Redesigning a minibinder against a DUF695 domain-containing protein

Our target is a DUF695 domain-containing protein, with this sequence: MKSEKATYVGFEFEVEGYPAIAIINTDLKNVEEQAQYTHSVFIEIMPDQYNEMGHPLEEEHDYLVAVEKEMIAYLESQTNSVHVGHTTVYRRREIIFYTKDPEPVQTFLEHFLSTIERENSFEIESDKEWQNVSAFYELL

We start from this 87-residue minibinder: GIKIYAVPIDAAIVDNSNPSDEDLREVIEIMAEEVEEKGLDLEVLEEQAEVLARIIYYDLGLSEEKYKELQEKIERILEEVIEEIKQ

Co-folded model of the target and the binder:
């Protein structure tokens, strides 16, 4: 959220018969700008409250949004990172960034996620071609 | 398999479990402009509005009651936007 008016695109799809949603930042579709951010950052958070389809209930969503906003605020201001968006799949919220600075991002996430009262994990991978999110950007 | 529908979403909607009428209208107007620019049928706009409602329902965790209210709100806004386009 570099801007209150940043535009996203919402995707509705299915994963193993469950409805899945992705919310993806359209400002990042330019390939030359993508190439500057060499590493994908996927943060997985397991909600505590979810419906039969595994999607967060309203209050749990509010909590997950607050967590996501805090990560965006830090990573975009204190590191060279961009927020791609998030997905919601059966019992799982994934928050997605790309970064030029994998080491400071890893340090922040190790500390920040240890304070989160939900099951969580993260993975940082070299991904100069943005392959881990290409399915979304190819549809734009 | 994957069924993918893409609709524009304002950041205010992403961050809010109860989007305002103004926020929804802004998104629906963006969708309408894209449909017109591409020369697509207004039925496409109606389909996109249905997808928007489902995305908000599933991603934001709305109750069934709030989802029904959202659908009605989106339908009303869509009708207004379509009427404005015809003018």
């Amino acid at each position: 959220m570099k801007s209150e008016k940043a535009t996203y695109v919402g995707f509705e799809f299915e994963v193993e018969g469950y409805p899945a949603i992705a919310i993806i930042n359209t400002d990042l579709k330019n390939v030359e700008e993508q190439a500057q951010y060499t590493h994908s950052v996927f943060i997985e958070i397991m909600p505590d409250q979810y419906n039969e389809m595994g999607h967060p209930l309203e209050e749990e969503h509010d909590y997950l949004v607050a967590v996501e906003k805090e990560m965006i605020a830090y990573l975009e201001s204190q590191t060279n990172s961009v927020h791609v968006g998030h997905t919601t799949v059966y019992r799982r919220r994934e928050i997605i960034f790309y970064t030029k600075d994998p080491e400071p991002v890893q340090t922040f996430l190790e500390h920040f996620l240890s304070t989160i009262e939900r099951e969580n994990s993260f993975e940082i991978e070299s991904d100069k071609e943005w392959q881990n999110v290409s399915a979304f950007y190819e549809l734009l | 398999g994957i069924k993918i529908y893409a609709v524009p979403i304002d950041a205010a909607i992403v961050d809010n479990s109860n989007p305002s009428d103004e926020d929804l209208r802004e998104v629906i107007e963006i969708m309408a402009e894209e449909v017109e620019e591409k020369g697509l049928d207004l039925e496409v706009l109606e389909e996109q509005a249905e997808v928007l409602a489902r995305i908000i329902y599933y991603d934001l965790g709305l109750s069934e009651e709030k989802y029904k209210e959202l659908q009605e709100k989106i339908e009303r806004i869509l009708e207004e936007v379509i009427e404005e386009i015809k003018q």

Nobody has measured binding here; every structure and outcome is a computed prediction.

1. We begin with K3→N in a binder loop, and scoring it suggests essentially unchanged binding to the target. The lysine only grazes target E12 and F13, and the asparagine only grazes E12, so there seems little to gain or lose. The starting design remains our best so far, the incumbent.

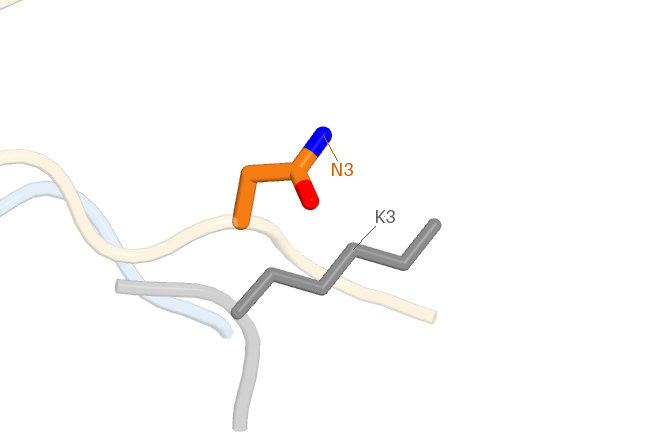
K3→N, with the old side chain gray and the new one orange; target residues, blue in the close-ups, are here too distant to be drawn. The close-ups each come from a single predicted structure, whose polar contacts are dashed; the text goes by what most predictions agree on, which may be fewer bonds.

2. For the variant with I9→L and D10→N, the interface is predicted to bind far better. Binder position 9 sits in a strand that pairs with a target strand. Leucine keeps the backbone hydrogen bond to target Y8 and the packing against Y8 and G10, and adds a backbone bond to T7 and contact with I23. In the adjoining binder loop, position 10 only brushes the target before and after. A better hydrophobic fit is plausible, though we cannot separate the two replacements. Both go forward.

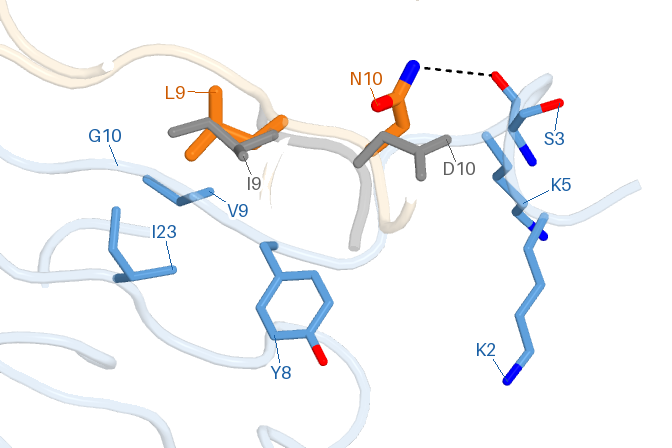
I9→L and D10→N, with target residues including Y8, V9, G10 and I23.

3. Next is D59→E, in the binder's third helix: predicted affinity improves over the incumbent. Both acids hydrogen-bond to target H86 and make a backbone hydrogen bond with H61. Aspartate lies against target I21 and I23, while glutamate lies against I23, H61 and H86. Its extra methylene may let it settle against the histidines. We keep E59.

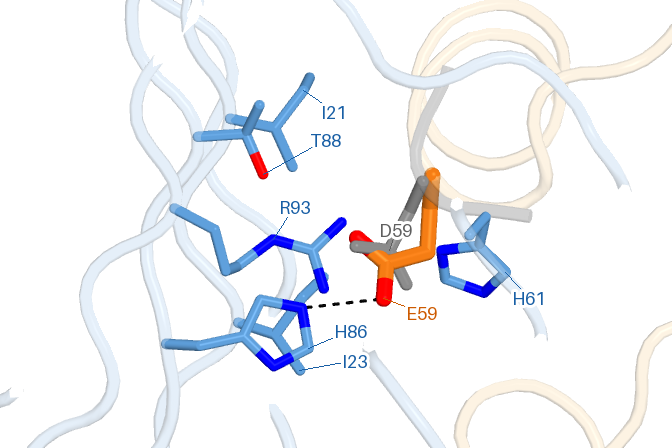
D59→E among target I21, I23, H61, H86, T88 and R93.

4. Scoring E26→Y with E59→L suggests poorer binding. In the binder's second helix, tyrosine stays against target K5 and adds a hydrogen bond to its backbone. Leucine touches target I21, I23 and H61, but its side chain cannot hydrogen-bond to H86, and binder I55 loses target I21. The missing polar group may be the cost. We keep neither replacement.

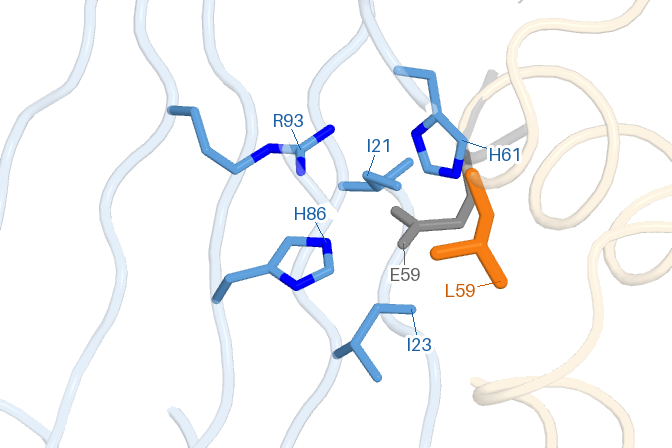
E59→L beside target I21, I23, H61, H86 and R93.

5. With A6→S and E59→R, the modelled interface binds worse. In the binder strand, serine meets target F11 as alanine does. Arginine retains the bond to target H86, but brings a positive charge near target R93, which may be unfavorable. Binder I4 and I55 also lose their contact with target F11. The incumbent stands.

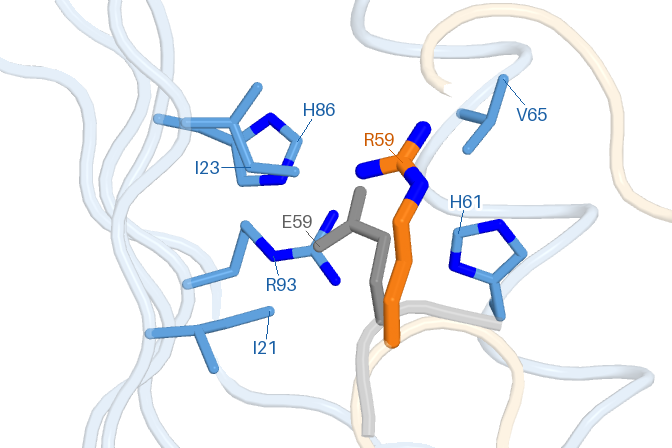
E59→R with target I21, I23, H61, V65, H86 and R93.

6. Now R54→K and Y58→H, both in the third helix: predicted affinity falls far below the incumbent's. Arginine rests against target E12 and forms a salt bridge, whereas the shorter lysine hardly reaches it. Histidine keeps tyrosine's contacts with target P19, I21 and H55, and adds a backbone hydrogen bond with H55. The lost bridge is the natural suspect, although binder L9 also loses its bond to target T7. We drop the pair.

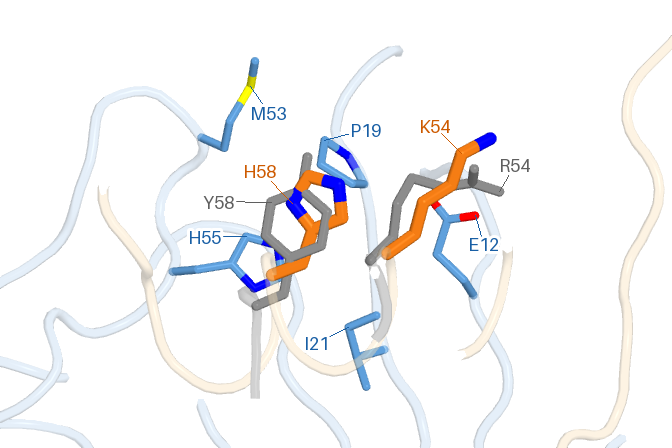
R54→K and Y58→H facing target E12, P19, I21, M53 and H55.

7. Scoring V7→L with L9→K suggests much poorer binding. The binder shifts on the target. L7 touches target V9 but lacks valine's backbone bond to G10, and K9 holds no lasting contact where leucine both bonds and packs. Binder Y5 also loses its backbone bond to target E12. A charge at a hydrophobic position may well be undoing the strand pairing. Neither replacement survives.

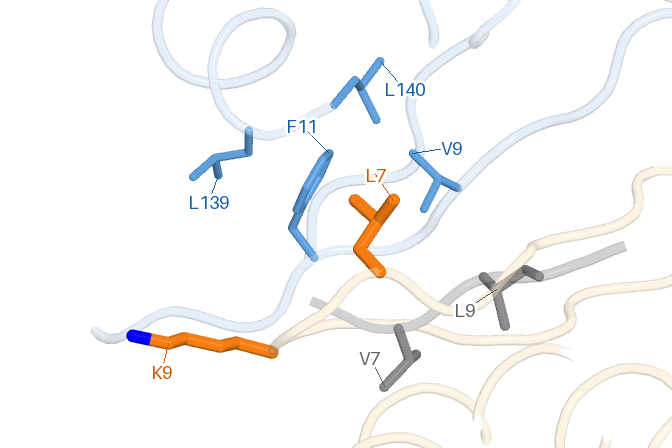
V7→L and L9→K, with the old binder laid onto the new pose, near target V9, F11, L139 and L140.

8. For the Y5→E and E34→D variant, the interface is predicted to bind about the same. Binder position 5 holds target E12 backbone to backbone, which glutamate can do just as tyrosine does. Position 34, in the second helix, has no stable contact either way. The incumbent stays.

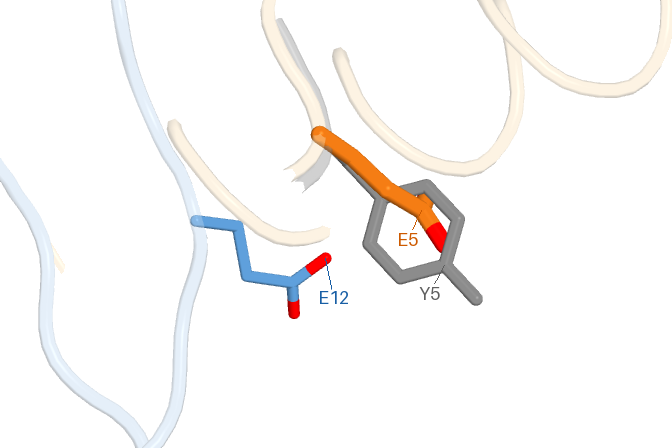
Y5→E next to target E12.

9. This step combines I4→V and N10→D, and expected affinity is diminished. Both lie in binder loops. Isoleucine spans target F11 and L139, while the smaller valine reaches only L139. Aspartate gives up asparagine's faint contact with target K5 and Y8, and binder L9 loses its bond to target T7. Either replacement could be responsible, and neither is kept.

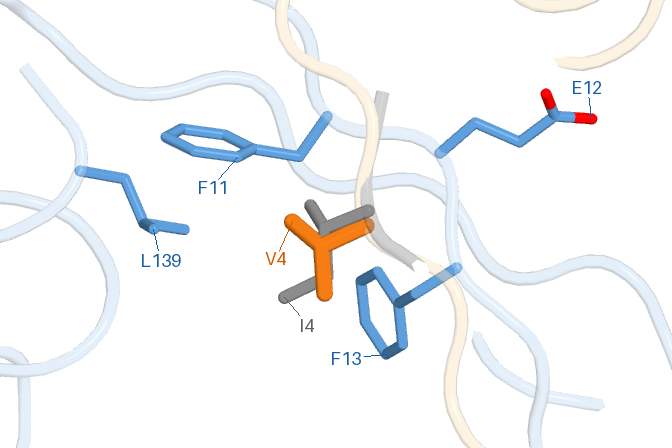
I4→V with target F11, E12, F13 and L139.

10. Scoring A11→E with L60→H suggests better binding. Position 11, in the binder's first helix, only skims target T7 and Y8 in either form. At the end of the third helix, histidine keeps leucine's packing against target H61 and adds a hydrogen bond to it. Elsewhere, binder D15 gains a salt bridge to target K69, and binder S17 a hydrogen bond to target E58. These polar contacts may together explain the gain. The pair joins the incumbent.

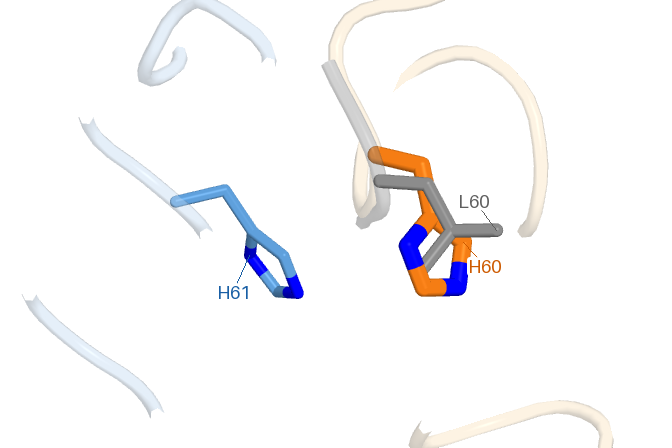
L60→H beside target H61.

11. For the E59→D variant, a reversal of step 3, the computed interface binds worse. Aspartate keeps the bond to target H86 and even adds a hydrogen bond to T88 and a salt bridge to R93, but it no longer lies against H61. The contacts alone do not explain the ranking, though that packing may matter more than the added bonds. E59 stays.

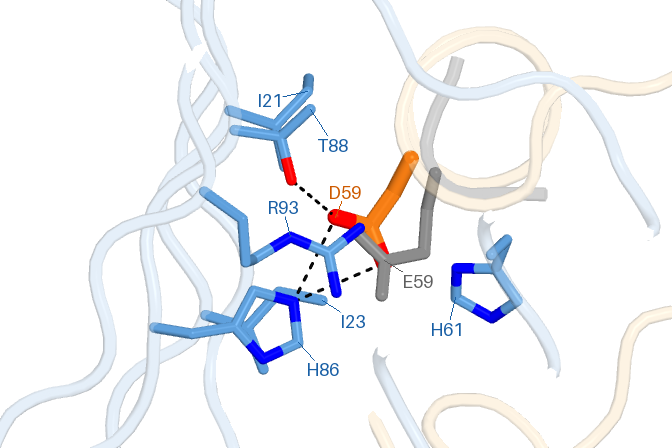
E59→D among target I21, I23, H61, H86, T88 and R93.

12. Take E59→F with G61→S: predicted affinity drops sharply against the incumbent. Phenylalanine covers target I21, I23, H61 and H86 but loses the hydrogen bond to H86. In the loop after the third helix, serine bonds to the backbone of target P56, which glycine only grazes. The links from binder D15 and S17 to target K69 and E58 also disappear. Hydrophobic coverage appears a poor substitute for these polar contacts, and we discard both replacements.

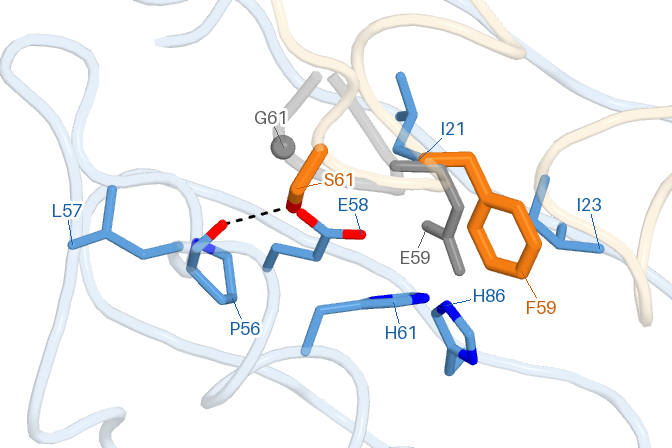
E59→F and G61→S with target I21, I23, P56, L57, E58, H61 and H86.

13. Scoring G61→Y alone suggests poorer binding. Where glycine makes only glancing contact, tyrosine presses against target P56, L57, E60, H61, L64 and T88. Yet binder Y5 loses its backbone bond to target E12, binder I55 its packing there, and binder S17 its bond to target E58. Making room for the ring seems to disturb the rest of the interface. We stay with glycine.

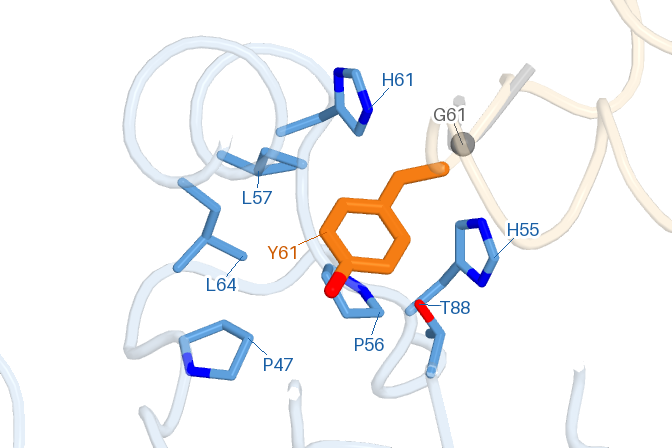
G61→Y amid target P47, H55, P56, L57, H61, L64 and T88.

14. With V7→P and L9→V, the interface is predicted to bind far worse. Proline retains a backbone bond with target G10, but it has no amide hydrogen and generally suits strands poorly. Valine keeps the backbone bond to target Y8, while losing the one to T7 and leucine's packing against Y8, V9, G10 and I23. Binder Y5 also lets go of target E12. Both replacements may contribute, and the incumbent holds.

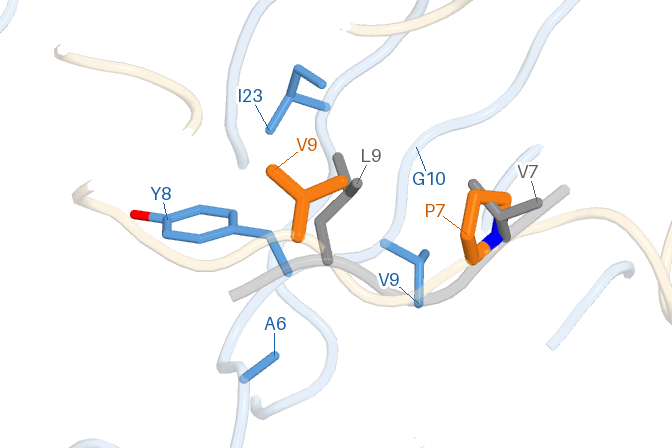
V7→P and L9→V along target A6, Y8, V9, G10 and I23.

15. Now Q48→N and Y58→L, in the third helix: predicted affinity rises above the incumbent's. Binder position 48 has no persistent target contact before or after. At 58, the incumbent's tyrosine touches target P19 and H55, while leucine also engages I21 and M53. Neighboring binder Y57 gains contact with M53 too. Leucine probably fits this largely hydrophobic patch better, though it is not tested alone. We carry both forward.

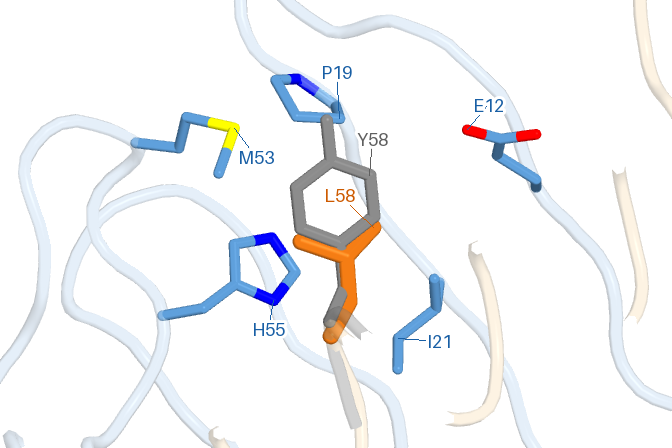
Y58→L with target E12, P19, I21, M53 and H55.

16. Scoring L58→M with E59→F suggests much poorer binding. Methionine trades contact with target M53 for E12, and binder Y57 loses M53 as well. Phenylalanine touches the same residues as glutamate but again lacks the hydrogen bond to target H86. That echoes step 12, although both times another replacement accompanies it. The incumbent is unchanged.

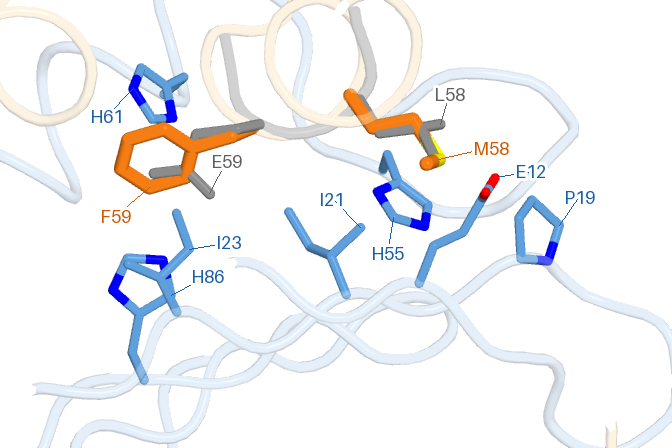
L58→M and E59→F with target E12, P19, I21, I23, H55, H61 and H86.

Our best design is therefore the one from step 15, carrying I9→L, D10→N, A11→E, Q48→N, Y58→L, D59→E and L60→H. It is predicted to bind far better than the start, and its interface is modelled with confidence.

Here is its sequence: GIKIYAVPLNEAIVDNSNPSDEDLREVIEIMAEEVEEKGLDLEVLEENAEVLARIIYLEHGLSEEKYKELQEKIERILEEVIEEIKQ

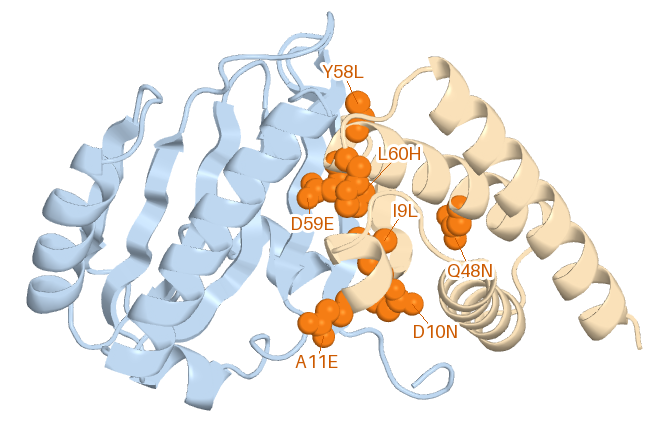
The final complex, with the target pale blue, the binder pale orange and the side chains that differ from the start as orange spheres.

So what does this target want? The predictions favor a binder strand whose positions 5, 7 and 9 pair through the backbone with target E12, G10 and Y8. They favor hydrophobic side chains around that pairing, with leucine at 9 reaching target I23 and, less certainly, isoleucine at 4 beside target L139. Binder positions 3 and 5 tolerate the replacements tried.

On the binder's third helix, the predictions favor arginine at 54 to bridge to target E12, leucine at 58 for the patch around target I21 and M53, and histidine at 60 beside target H61, although each of these rests on paired replacements. The clearest preference is for glutamate over aspartate at binder position 59, where an acid long enough to lie against target H61 while bonding to H86 seems to suit best. Binder position 61 does best as glycine among the residues tried.

The predictions argue against tyrosine at binder position 61 and, from paired replacements, against hydrophobic or positive residues at 59, lysine or valine at 9, and leucine or proline at 7. They favor preserving the strand pairing and the polar contacts around it over adding bulk at any one site.